# Reading an Antibody Interface on a Bacterial VOC Family Protein

The surface this antibody covers centres on a strand running from Ser32 to Glu35 and the loop that follows it, Pro36 and Pro37. On one side lies a mostly greasy patch, Cys7, Ala8, Trp40 and Met49, with Tyr38 nearby. On another lie Leu54, Val55 and Pro56. Two charged residues, Asp17 and Lys42, complete the site. The target is a VOC family protein from Bacteria, and the sequence shown may be one domain of it.

Every structure and outcome here comes from a predictive model, and no experiment has tested any of them.

Target sequence: MHRSRLCAIVIDVNDLDEGARFWASALGTTVSSTEPPYAWLKGGAGDLMVGVQLVPEPKTAKSRVHLDFESDDIEAEVTRLEQLGARRQQFSDHWWVMEDPFDNEFCVVARDAAEMSGTAATWEA

The binder is an antibody Fv with a heavy chain (HC) and a light chain (LC). Residues are numbered sequentially along each chain.

Starting design: VH: EVQLVESGGGVVQPGRSLRLSCAASGFTFSDSYMHWVRQAPGKGLEWVAVILPPIDYTYYADSVKGRFTISRDNSKSTLYLQMNNLRAEDTAVYYCARKKFLKIFYPGKVNAKLDYWGQGTLVTVSS VL: QSVLTQPPSVSAAPGQKVTISCSGSSSINDDVFVSWYQQLPGTAPKLLIYDDNKRPSGIPDRFSGSKSGTSATLGITGLQTGDEADYYCGTWDSSTYSIVFGGGTKLTVL

Modelled complex:
């Protein structure tokens, strides 16, 4: 008899400090600890840890797993993320595909404010 | 059996250079974090430098940055410390030490778990 | 720059118990595991406690570790004359990418 669980999401980056700052700011949290090649974020995904891992290789293909963020104002959220270093890739009727500074794809999807989780971060204009 | 054996210590004049070696055996050397730690006579432990995979990233204490270079030859399982422009305050026993785990045992936690140490090599910097 | 503070010395008689503290308001927290090292006279340091409270194979259970808030404690029970050594705590410092050691505690067994 043995046990297992999913315990973390780890995002590969090519600069550890830049990657940690981007994702901490994007998730509305802080960097809790850094020991190369890893940096860990304080919270940010419920019970899952979120971290970044320094890797030497550039990203060369589309991700087969990506993160989705919901927002009640996707243009405001995407503008915020661009100020942190993200780039817009493609808009569909209901979401933006974004890239972090290291070409990792993620999405910002529209959600009515009334349907948003109480755990969502609030950003002031 | 894990073994770490330092060599290359000696007496040198200020401004000169020395290269220390640490011969490693009994573990997968290329997957390990390798550290140098020094201890001045009668003093406590002072961390010096680390080299870590996959492409041998290096980090240094401020007191040695720009003067010391940590490196390794994975084919020989040997760690090196090139010490340039030596000063009297660099006088110490120099230990190599291993951190075994490359993978995070507890995501979100960090540690200074140096589980094996060599016996050290003495560097004396004096006129 | 992070600092770990230890008492410079402690002493007790054989068979007794001692504790050695390690304080670090900026170096010790819930995300930072504390390690302890024993350095017998004339020898290299040896890992004694890791991950706050775990013992490597071969370390007897009379050595124990704990952490609360910004402080860690090494406990030694059933003191023996062979326990006479210097003891160091150590942590990883995420701000400087380095290991910080406490100043060391000399244990004398009287």
């Amino acid at each position: 008899m043995h046990r297992s669980r999913l315990c973390a999401i780890v995002i590969d980056v090519n600069d550890l400090d830049e990657g940690a700052r981007f994702w901490a700011s994007a998730l509305g949290t802080t960097v809790s600890s850094t020991e190369p090649p890893y940096a860990w974020l304080k919270g940010g995904a419920g019970d899952l840890m979120v971290g970044v891992q320094l890797v030497p290789e550039p990203k060369t293909a589309k991700s087969r797993v990506h993160l989705d963020f919901e927002s009640d104002d996707i243009e405001a959220e995407v503008t915020r993320l661009e100020q942190l270093g993200a780039r817009r890739q493609q808009f569909s009727d209901h979401w933006w595909v974004m890239e972090d500074p290291f070409d990792n794809e993620f999405c910002v999807v529209a959600r009515d404010a009334a349907e948003m989780s109480g755990t969502a971060a609030t950003w002031e204009a | 059996e894990v073994q770490l054996v330092e060599s290359g210590g000696g007496v040198v004049q200020p401004g000169r250079s020395l290269r220390l070696s640490c011969a490693a055996s009994g573990f997968t050397f290329s997957d390990s974090y390798m550290h140098w730690v020094r201890q001045a006579p009668g003093k406590g432990l002072e961390w010096v430098a680390v080299i870590l995979p996959p492409i041998d990233y290096t980090y240094y204490a401020d007191s040695v940055k720009g003067r010391f270079t940590i490196s390794r030859d994975n084919s020989k399982s040997t760690l090196y410390l090139q010490m340039n422009n030596l000063r009297a305050e660099d006088t110490a026993v120099y230990y190599c030490a291993r951190k075994k785990f490359l993978k995070i045992f507890y995501p979100g936690k960090v540690n200074a778990k140096l589980d094996y140490w060599g016996q050290g090599t003495l560097v004396t910097v004096s006129s | 720059q992070s600092v770990l503070t230890q008492p410079p010395s402690v002493s007790a008689a054989p068979g007794q118990k001692v504790t050695i503290s390690c304080s670090g308001s900026s170096s010790i927290n819930d995300d930072v595991f504390v390690s302890w090292y024993q350095q017998l006279p004339g020898t290299a340091p040896k890992l004694l406690i890791y991950d706050d409270n775990k013992r490597p194979s071969g370390i007897p259970d009379r050595f124990s570790g704990s952490k609360s808030g910004t402080s860690a404690t090494l406990g030694i029970t059933g003191l023996q004359t062979g326990d006479e050594a210097d003891y160091y705590c150590g942590t990883w410092d995420s701000s400087t990418y380095s290991i910080v050691f406490g100043g060391g505690t000399k244990l004398t067994v009287l």

In this design, HC Tyr33, Tyr59 and LC Trp92, Tyr97 gather around Pro36. HC Tyr57 packs against target Leu54, while HC Pro54 and Ile55 rest on Pro56. HC Lys99 forms a salt bridge with Glu35, and HC Pro107 reaches Ala8, Trp40 and Met49. LC Ser94 contacts Ser33 and Thr34, and LC Tyr97 also hydrogen-bonds to Asp17. Each step below changes the best design so far, which at first is this one.

## 1. HC position 107

What happens when HC proline 107, in CDR-H3, changes to lysine?

Prediction: the change is expected to leave binding about where it was, so the best design so far stays as it is. Pro107 packs on target Ala8, Trp40 and Met49; Lys107 has no steady contact. HC Pro54, HC Val110 and LC Ser94 also lose packing on Pro56, Glu35 and Ser33. In exchange, HC Tyr33 packs on Glu35, and HC Phe101 and Lys103 pack on Tyr38. These gains may offset the losses.

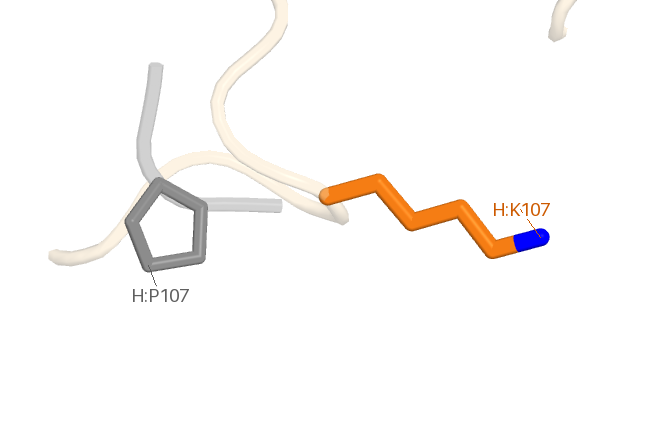
HC proline 107 to lysine, with the old side chain gray and the new one orange; target residues would be blue, but none is close enough to be drawn. Throughout, dashed lines are the polar contacts of just the one model drawn; the text goes by what most predictions agree on, which may be fewer bonds.

## 2. HC positions 102 and 107, LC position 32

Does the same lysine at HC 107 behave differently when HC leucine 102 (CDR-H3) changes to isoleucine and LC valine 32 (CDR-L1) to threonine?

Prediction: affinity neither rises nor falls appreciably, and the best design so far is kept. Ile102 makes only slight contact with target Glu35, and LC position 32 has no steady contact before or after. Lys107 again gives up the packing of Pro107. HC Tyr57 gains a hydrogen bond to the backbone of Leu54, but the other shifts largely repeat step 1. The two added changes probably matter little because they sit at the edge of the contacts.

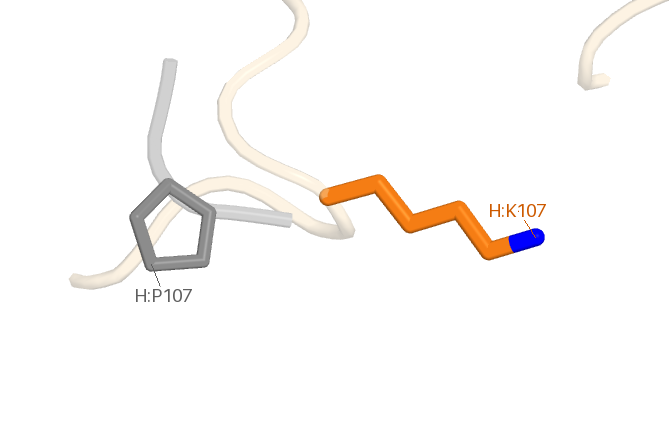
HC proline 107 to lysine, from the design with all three changes; no target residue is close enough to be drawn.

## 3. HC positions 52, 104 and 110

What follows from changing HC leucine 52 (CDR-H2) to proline, and HC isoleucine 104 to valine and valine 110 to glutamine, both in CDR-H3?

Prediction: the combination is far inferior by the score, and the best design so far does not change. Beforehand, Val110 packs on target Glu35, Leu52 lightly touches Pro36 and Pro37, and Ile104 has no steady contact. The model cannot place the new side chains reliably, so their contacts are unknown. Nothing here separates the three changes, and the old contacts alone do not explain so large a drop.

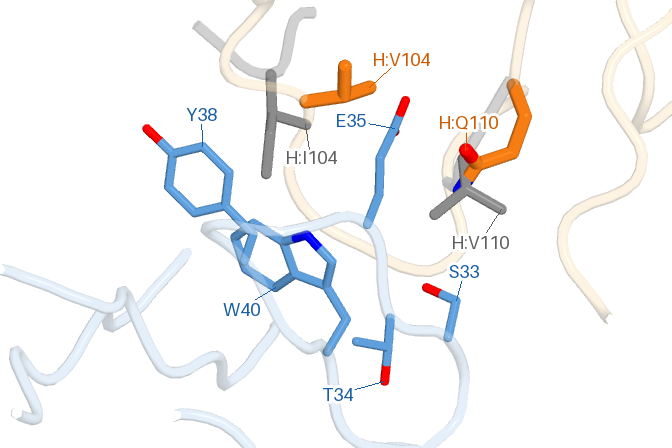
HC valine 110 to glutamine and isoleucine 104 to valine, near target Ser33, Thr34, Glu35, Tyr38 and Trp40.

## 4. HC positions 52 and 108

Can larger aromatic side chains be fitted by changing HC leucine 52 (CDR-H2) to phenylalanine and HC glycine 108 (CDR-H3) to tyrosine?

Prediction: the effect is close to nil, and neither change is carried forward. Phe52 packs firmly on target Pro36 and Pro37. Tyr108 packs on Cys7, Ala8, Trp40 and Met49, but the backbone hydrogen bond from Gly108 to Ser33 goes. HC Pro107 loses its packing on Ala8, Trp40 and Met49, so the bulky Tyr108 seems to replace that contact more than add to it. Elsewhere, HC Tyr33 gains Glu35, HC Phe101 gains Pro37, and LC Asp31 hydrogen-bonds to Ser32.

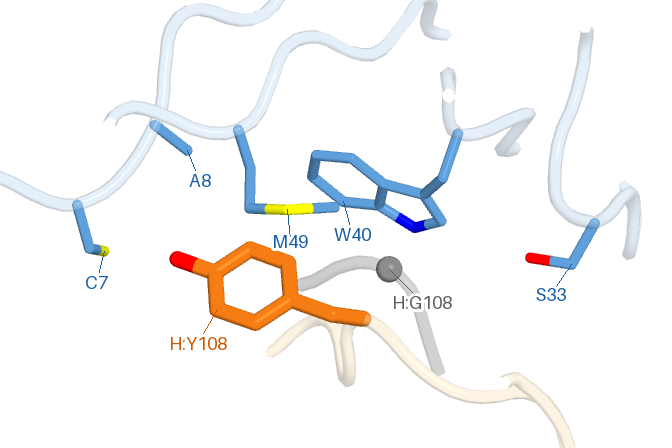
HC glycine 108 to tyrosine, near target Cys7, Ala8, Ser33, Trp40 and Met49.

## 5. HC positions 57 and 107

How does the design respond when HC tyrosine 57 (CDR-H2) changes to arginine and HC proline 107 (CDR-H3) to leucine?

Prediction: this pair is predicted to bind worse, and the best design so far stands. Tyr57 packs on target Leu54, and Pro107 on Ala8, Trp40 and Met49. The variant's pose is too uncertain to show what replaces those contacts. A charged arginine may suit greasy Leu54 less well than tyrosine does, but the two changes are not separated.

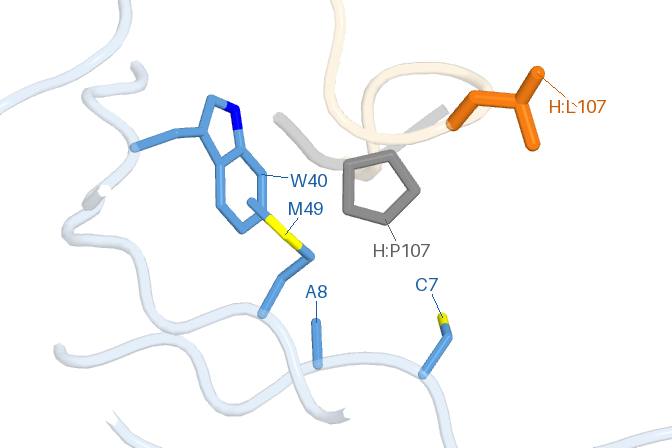
HC proline 107 to leucine, near target Ala8, Trp40 and Met49, with Cys7 also drawn.

## 6. HC positions 104 and 110, LC position 31

What is the result of changing HC isoleucine 104 to threonine and valine 110 to isoleucine, both in CDR-H3, with LC aspartate 31 (CDR-L1) to leucine?

Prediction: affinity falls, so all three changes are dropped. Val110 packs on target Glu35, Ile104 has no steady contact, and LC Asp31 lies lightly against Ser32, Ser33 and Lys42. The new contacts cannot be read with confidence. Leucine removes a negative charge near positive Lys42, which may contribute, though the step cannot isolate it.

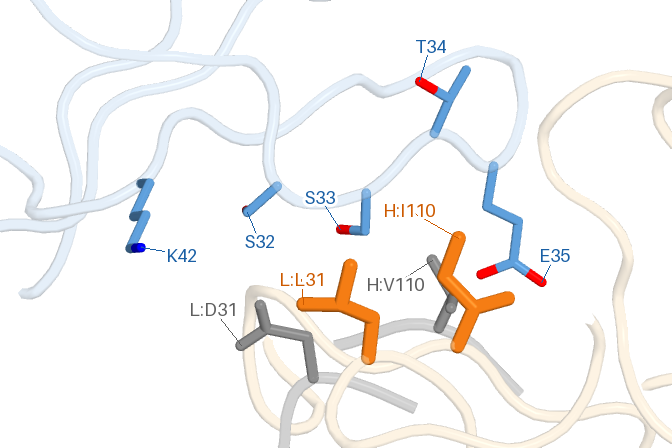
HC valine 110 to isoleucine and LC aspartate 31 to leucine, near target Ser32, Ser33, Thr34, Glu35 and Lys42.

## 7. HC position 52

What does HC leucine 52 to phenylalanine, in CDR-H2, do on its own?

Prediction: binding is expected to be much the same, and leucine remains in the best design so far. Leu52 only brushes target Pro36 and Pro37, whereas Phe52 packs properly on Pro36. The larger aromatic ring presumably makes that contact possible, yet the added packing brings no clear predicted benefit.

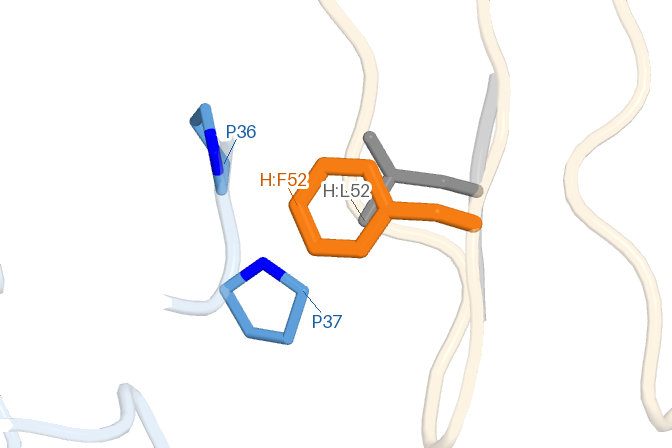
HC leucine 52 to phenylalanine, near target Pro36 and Pro37.

## 8. HC position 108, LC position 31

What if HC glycine 108 (CDR-H3) changes to phenylalanine while LC aspartate 31 (CDR-L1) changes to serine?

Prediction: the design is neither superior nor inferior by the score, and the best design so far holds. Phe108 keeps the backbone hydrogen bond to target Ser33 and adds packing on Trp40 and Met49. LC Ser31 hydrogen-bonds to Ser32. HC Tyr33 gains Glu35, and HC Phe101 gains Pro37 and Tyr38. Against this, HC Pro107 loses Ala8 and Trp40, and HC Pro54 loses Pro56. As with tyrosine 108, a bulky ring seems partly to displace Pro107.

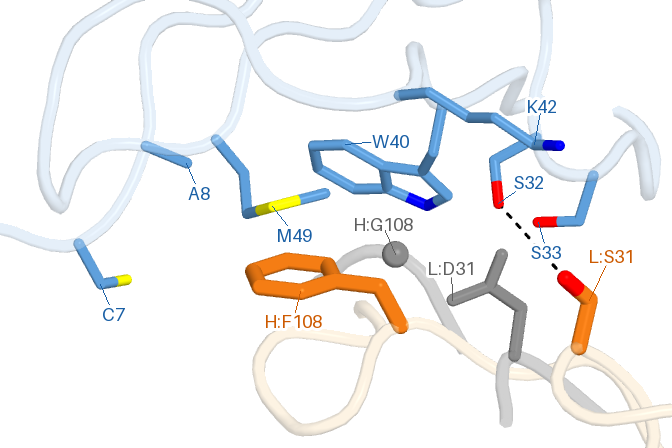
HC glycine 108 to phenylalanine and LC aspartate 31 to serine, near target Ala8, Ser32, Ser33, Trp40, Lys42 and Met49, with Cys7 also drawn.

## 9. HC position 104, LC position 94

How much depends on HC isoleucine 104 (CDR-H3) and LC serine 94 (CDR-L3) when they change to valine and alanine?

Prediction: the pair is predicted to weaken binding, and the best design so far is unchanged. LC Ser94 packs on target Ser33 and Thr34 and hydrogen-bonds to the backbone of Thr34; HC Ile104 has no steady contact. The new pose is uncertain. Alanine has no hydroxyl group to make that hydrogen bond, a likely part of the loss, though valine 104 is present too.

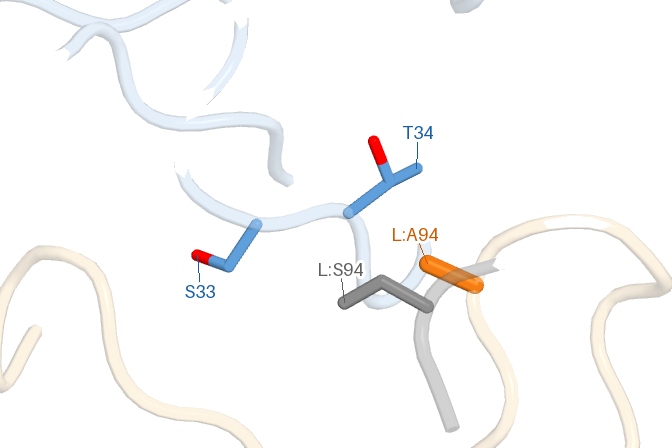
LC serine 94 to alanine, near target Ser33 and Thr34.

## 10. HC position 52

What does HC leucine 52, in CDR-H2, do as threonine?

Prediction: the change is predicted to strengthen binding, and threonine 52 joins the best design so far. Thr52 packs on target Pro36, where Leu52 makes only light contact. HC Tyr33 gains Glu35, and HC Phe101 and Lys103 gain Tyr38, while HC Pro54 loses Pro56 and HC Pro107 loses Ala8 and Trp40. The contacts do not fully explain the gain: phenylalanine 52 also packs on Pro36, and step 1 shows the same three gains elsewhere, both without improvement.

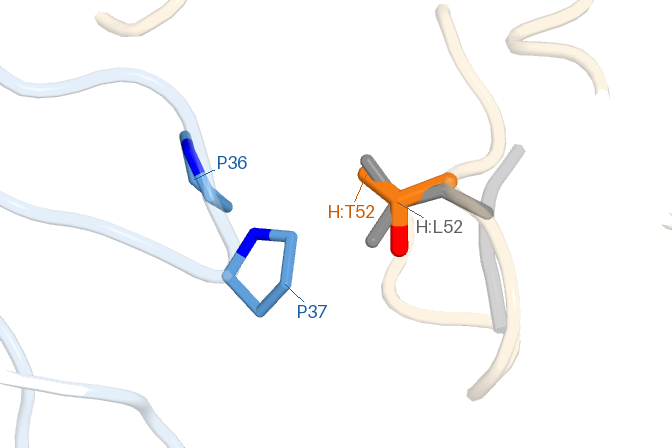
HC leucine 52 to threonine, near target Pro36 and Pro37.

## 11. LC positions 33 and 97

With threonine 52 in place, what do LC phenylalanine 33 to tyrosine (CDR-L1) and LC tyrosine 97 to lysine (CDR-L3) do together?

Prediction: the effect is positive, and both changes enter the best design so far. LC Tyr97 hydrogen-bonds to target Asp17 and packs on Thr34 and Pro36. Lys97 forms a salt bridge with Asp17 and still packs on Pro36, but loses Thr34. LC Ser94 gains packing on Ser33. Lysine's positive charge suits negative Asp17, a probable reason for the gain; LC position 33 has no steady contact either way, but its share is untested.

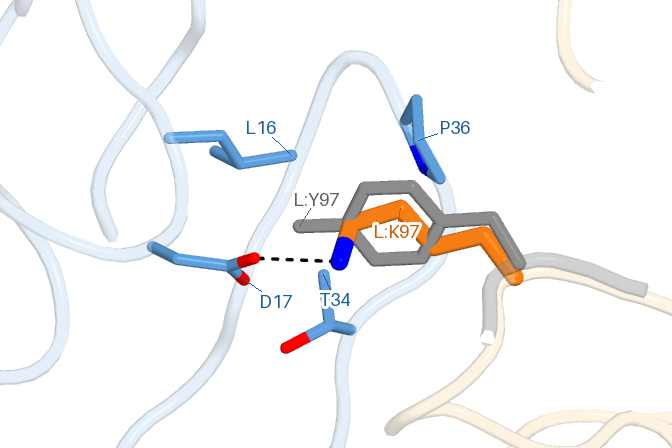
LC tyrosine 97 to lysine, near target Asp17, Thr34 and Pro36, with Leu16 also drawn.

## 12. HC positions 108 and 109, LC position 94

What is the combined effect of HC glycine 108 to leucine and lysine 109 to serine, both in CDR-H3, and LC serine 94 to alanine in CDR-L3?

Prediction: this version is predicted to bind far worse, and the best design so far is retained. Leu108 gains packing on target Ser32, Trp40 and Met49, but its backbone hydrogen bonds to Ser32 alone, where Gly108 reaches both Ser32 and Ser33. HC Ser109 loses a slight touch on Ser33. LC Ala94 keeps packing on Thr34 but loses Ser33 and the hydrogen bond to the backbone of Thr34, and LC Asp31 loses its hydrogen bond and packing with Ser32. The lost polar contacts may outweigh the new greasy ones.

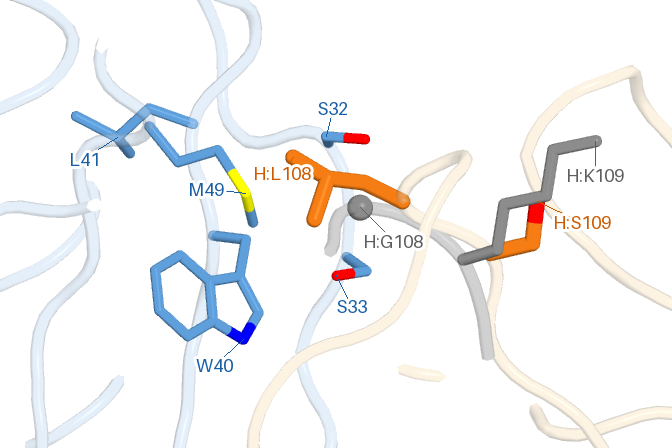
HC glycine 108 to leucine and lysine 109 to serine, near target Ser32, Ser33, Trp40 and Met49, with Leu41 also drawn.

## 13. HC positions 52, 55 and 106

What comes of HC threonine 52 to histidine and isoleucine 55 to leucine, both in CDR-H2, with HC tyrosine 106 to phenylalanine in CDR-H3?

Prediction: affinity falls by a large margin, and threonine 52 stays. The contacts give little warning. His52 still packs on target Pro36 and adds a hydrogen bond to its backbone, Leu55 packs on Pro56 as Ile55 does, and position 106 has no steady contact before or after. HC Phe101 even gains Pro37. The cause remains unexplained.

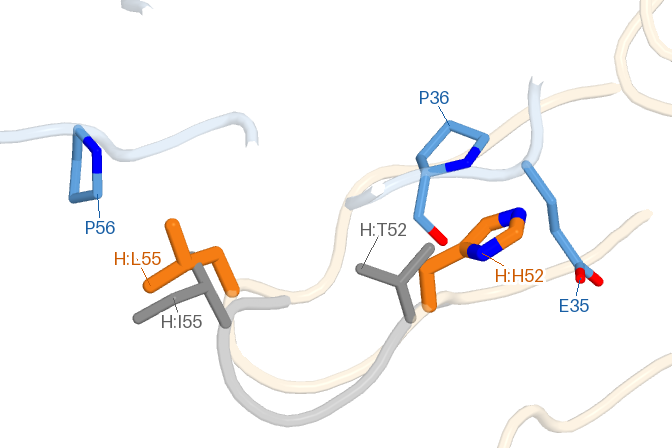
HC threonine 52 to histidine and isoleucine 55 to leucine, near target Glu35, Pro36 and Pro56.

## 14. HC positions 57 and 99

Can HC tyrosine 57 (CDR-H2) change to tryptophan while HC lysine 99 (CDR-H3) changes to histidine?

Prediction: the pair is far inferior by the score, and the best design so far keeps both original residues. Tyr57 packs on target Leu54 and hydrogen-bonds to its backbone, while Lys99 holds a salt bridge with Glu35. The new pose cannot be trusted in detail. Histidine is less reliably charged than lysine, so a weaker pairing with Glu35 is a plausible cause, but tryptophan 57 may share the blame.

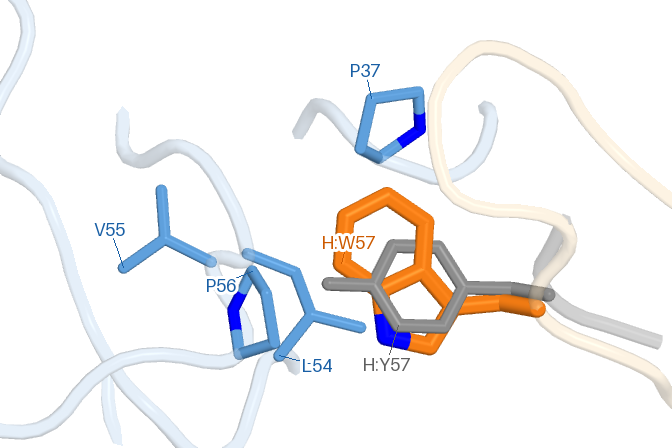
HC tyrosine 57 to tryptophan, near target Pro37, Leu54, Val55 and Pro56.

## 15. HC positions 104, 105 and 107

What happens when three CDR-H3 residues change together: HC isoleucine 104 to phenylalanine, phenylalanine 105 to proline, and proline 107 to glutamate?

Prediction: the trio is superior by the score and becomes the best design so far. Ile104 packs on target Trp40 alone; Phe104 packs on Cys7, Ala8, Trp40 and Met49. Pro105 gains Trp40, while Glu107 gives up Met49. HC Tyr57 gains Pro37, HC Lys103 gains a backbone hydrogen bond to Trp40, and HC Gly108 loses its own to Ser33. The broad aromatic side chain at 104 probably suits this greasy patch, but the three changes are not tested apart.

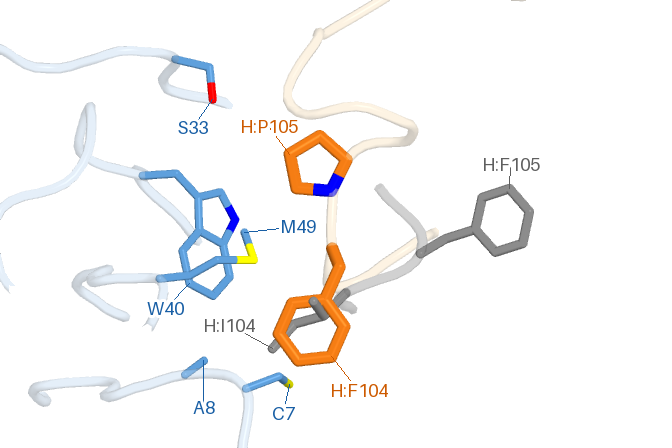
HC isoleucine 104 to phenylalanine and phenylalanine 105 to proline, near target Cys7, Ala8, Trp40 and Met49, with Ser33 also drawn.

## The overall best design

The design from step 15 is the overall best, and it is predicted to bind far better than the start. It carries HC threonine 52, phenylalanine 104, proline 105 and glutamate 107, with LC tyrosine 33 and lysine 97.

Final design: VH: EVQLVESGGGVVQPGRSLRLSCAASGFTFSDSYMHWVRQAPGKGLEWVAVITPPIDYTYYADSVKGRFTISRDNSKSTLYLQMNNLRAEDTAVYYCARKKFLKFPYEGKVNAKLDYWGQGTLVTVSS VL: QSVLTQPPSVSAAPGQKVTISCSGSSSINDDVYVSWYQQLPGTAPKLLIYDDNKRPSGIPDRFSGSKSGTSATLGITGLQTGDEADYYCGTWDSSTKSIVFGGGTKLTVL

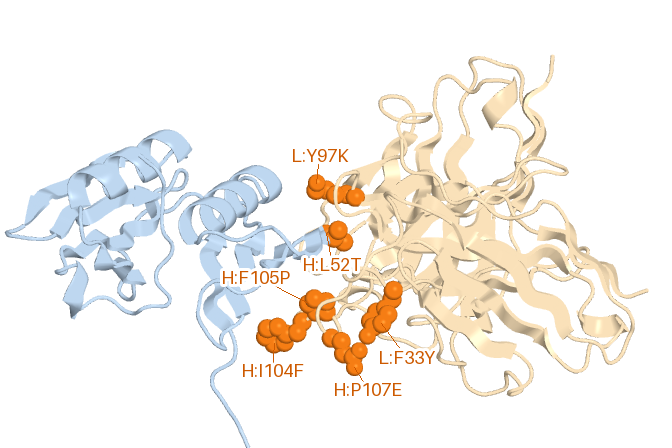
The whole final complex, with the target pale blue, the binder pale orange, and the side chains that differ from the start as orange spheres.

## What this target wants from a binder

Around Pro36, the predictions favor a close cluster from HC Tyr33, Thr52 and Tyr59 and LC Lys97. At HC 52, threonine is the best choice seen: phenylalanine brings no gain, and the designs with proline or histidine do far worse, though alongside other changes. HC Tyr57 is best left alone, since both designs that replace it fall, again in company.

Charge should match charge. The predictions favor HC Lys99 facing Glu35 and LC Lys97 facing Asp17; in the final design, LC Asp31 also pairs with Lys42. LC Ser94 deserves keeping for its contacts with Ser33 and Thr34, as both designs with alanine there decline.

The patch of Cys7, Ala8, Trp40 and Met49 appears to want an aromatic side chain from HC 104, where valine and threonine appear only in weaker designs. Filling it from HC 108 with tyrosine or phenylalanine brings no gain. HC Pro107 can become lysine at no clear cost, so its own packing seems dispensable. The wider caution is that new contacts alone do not guarantee a better prediction.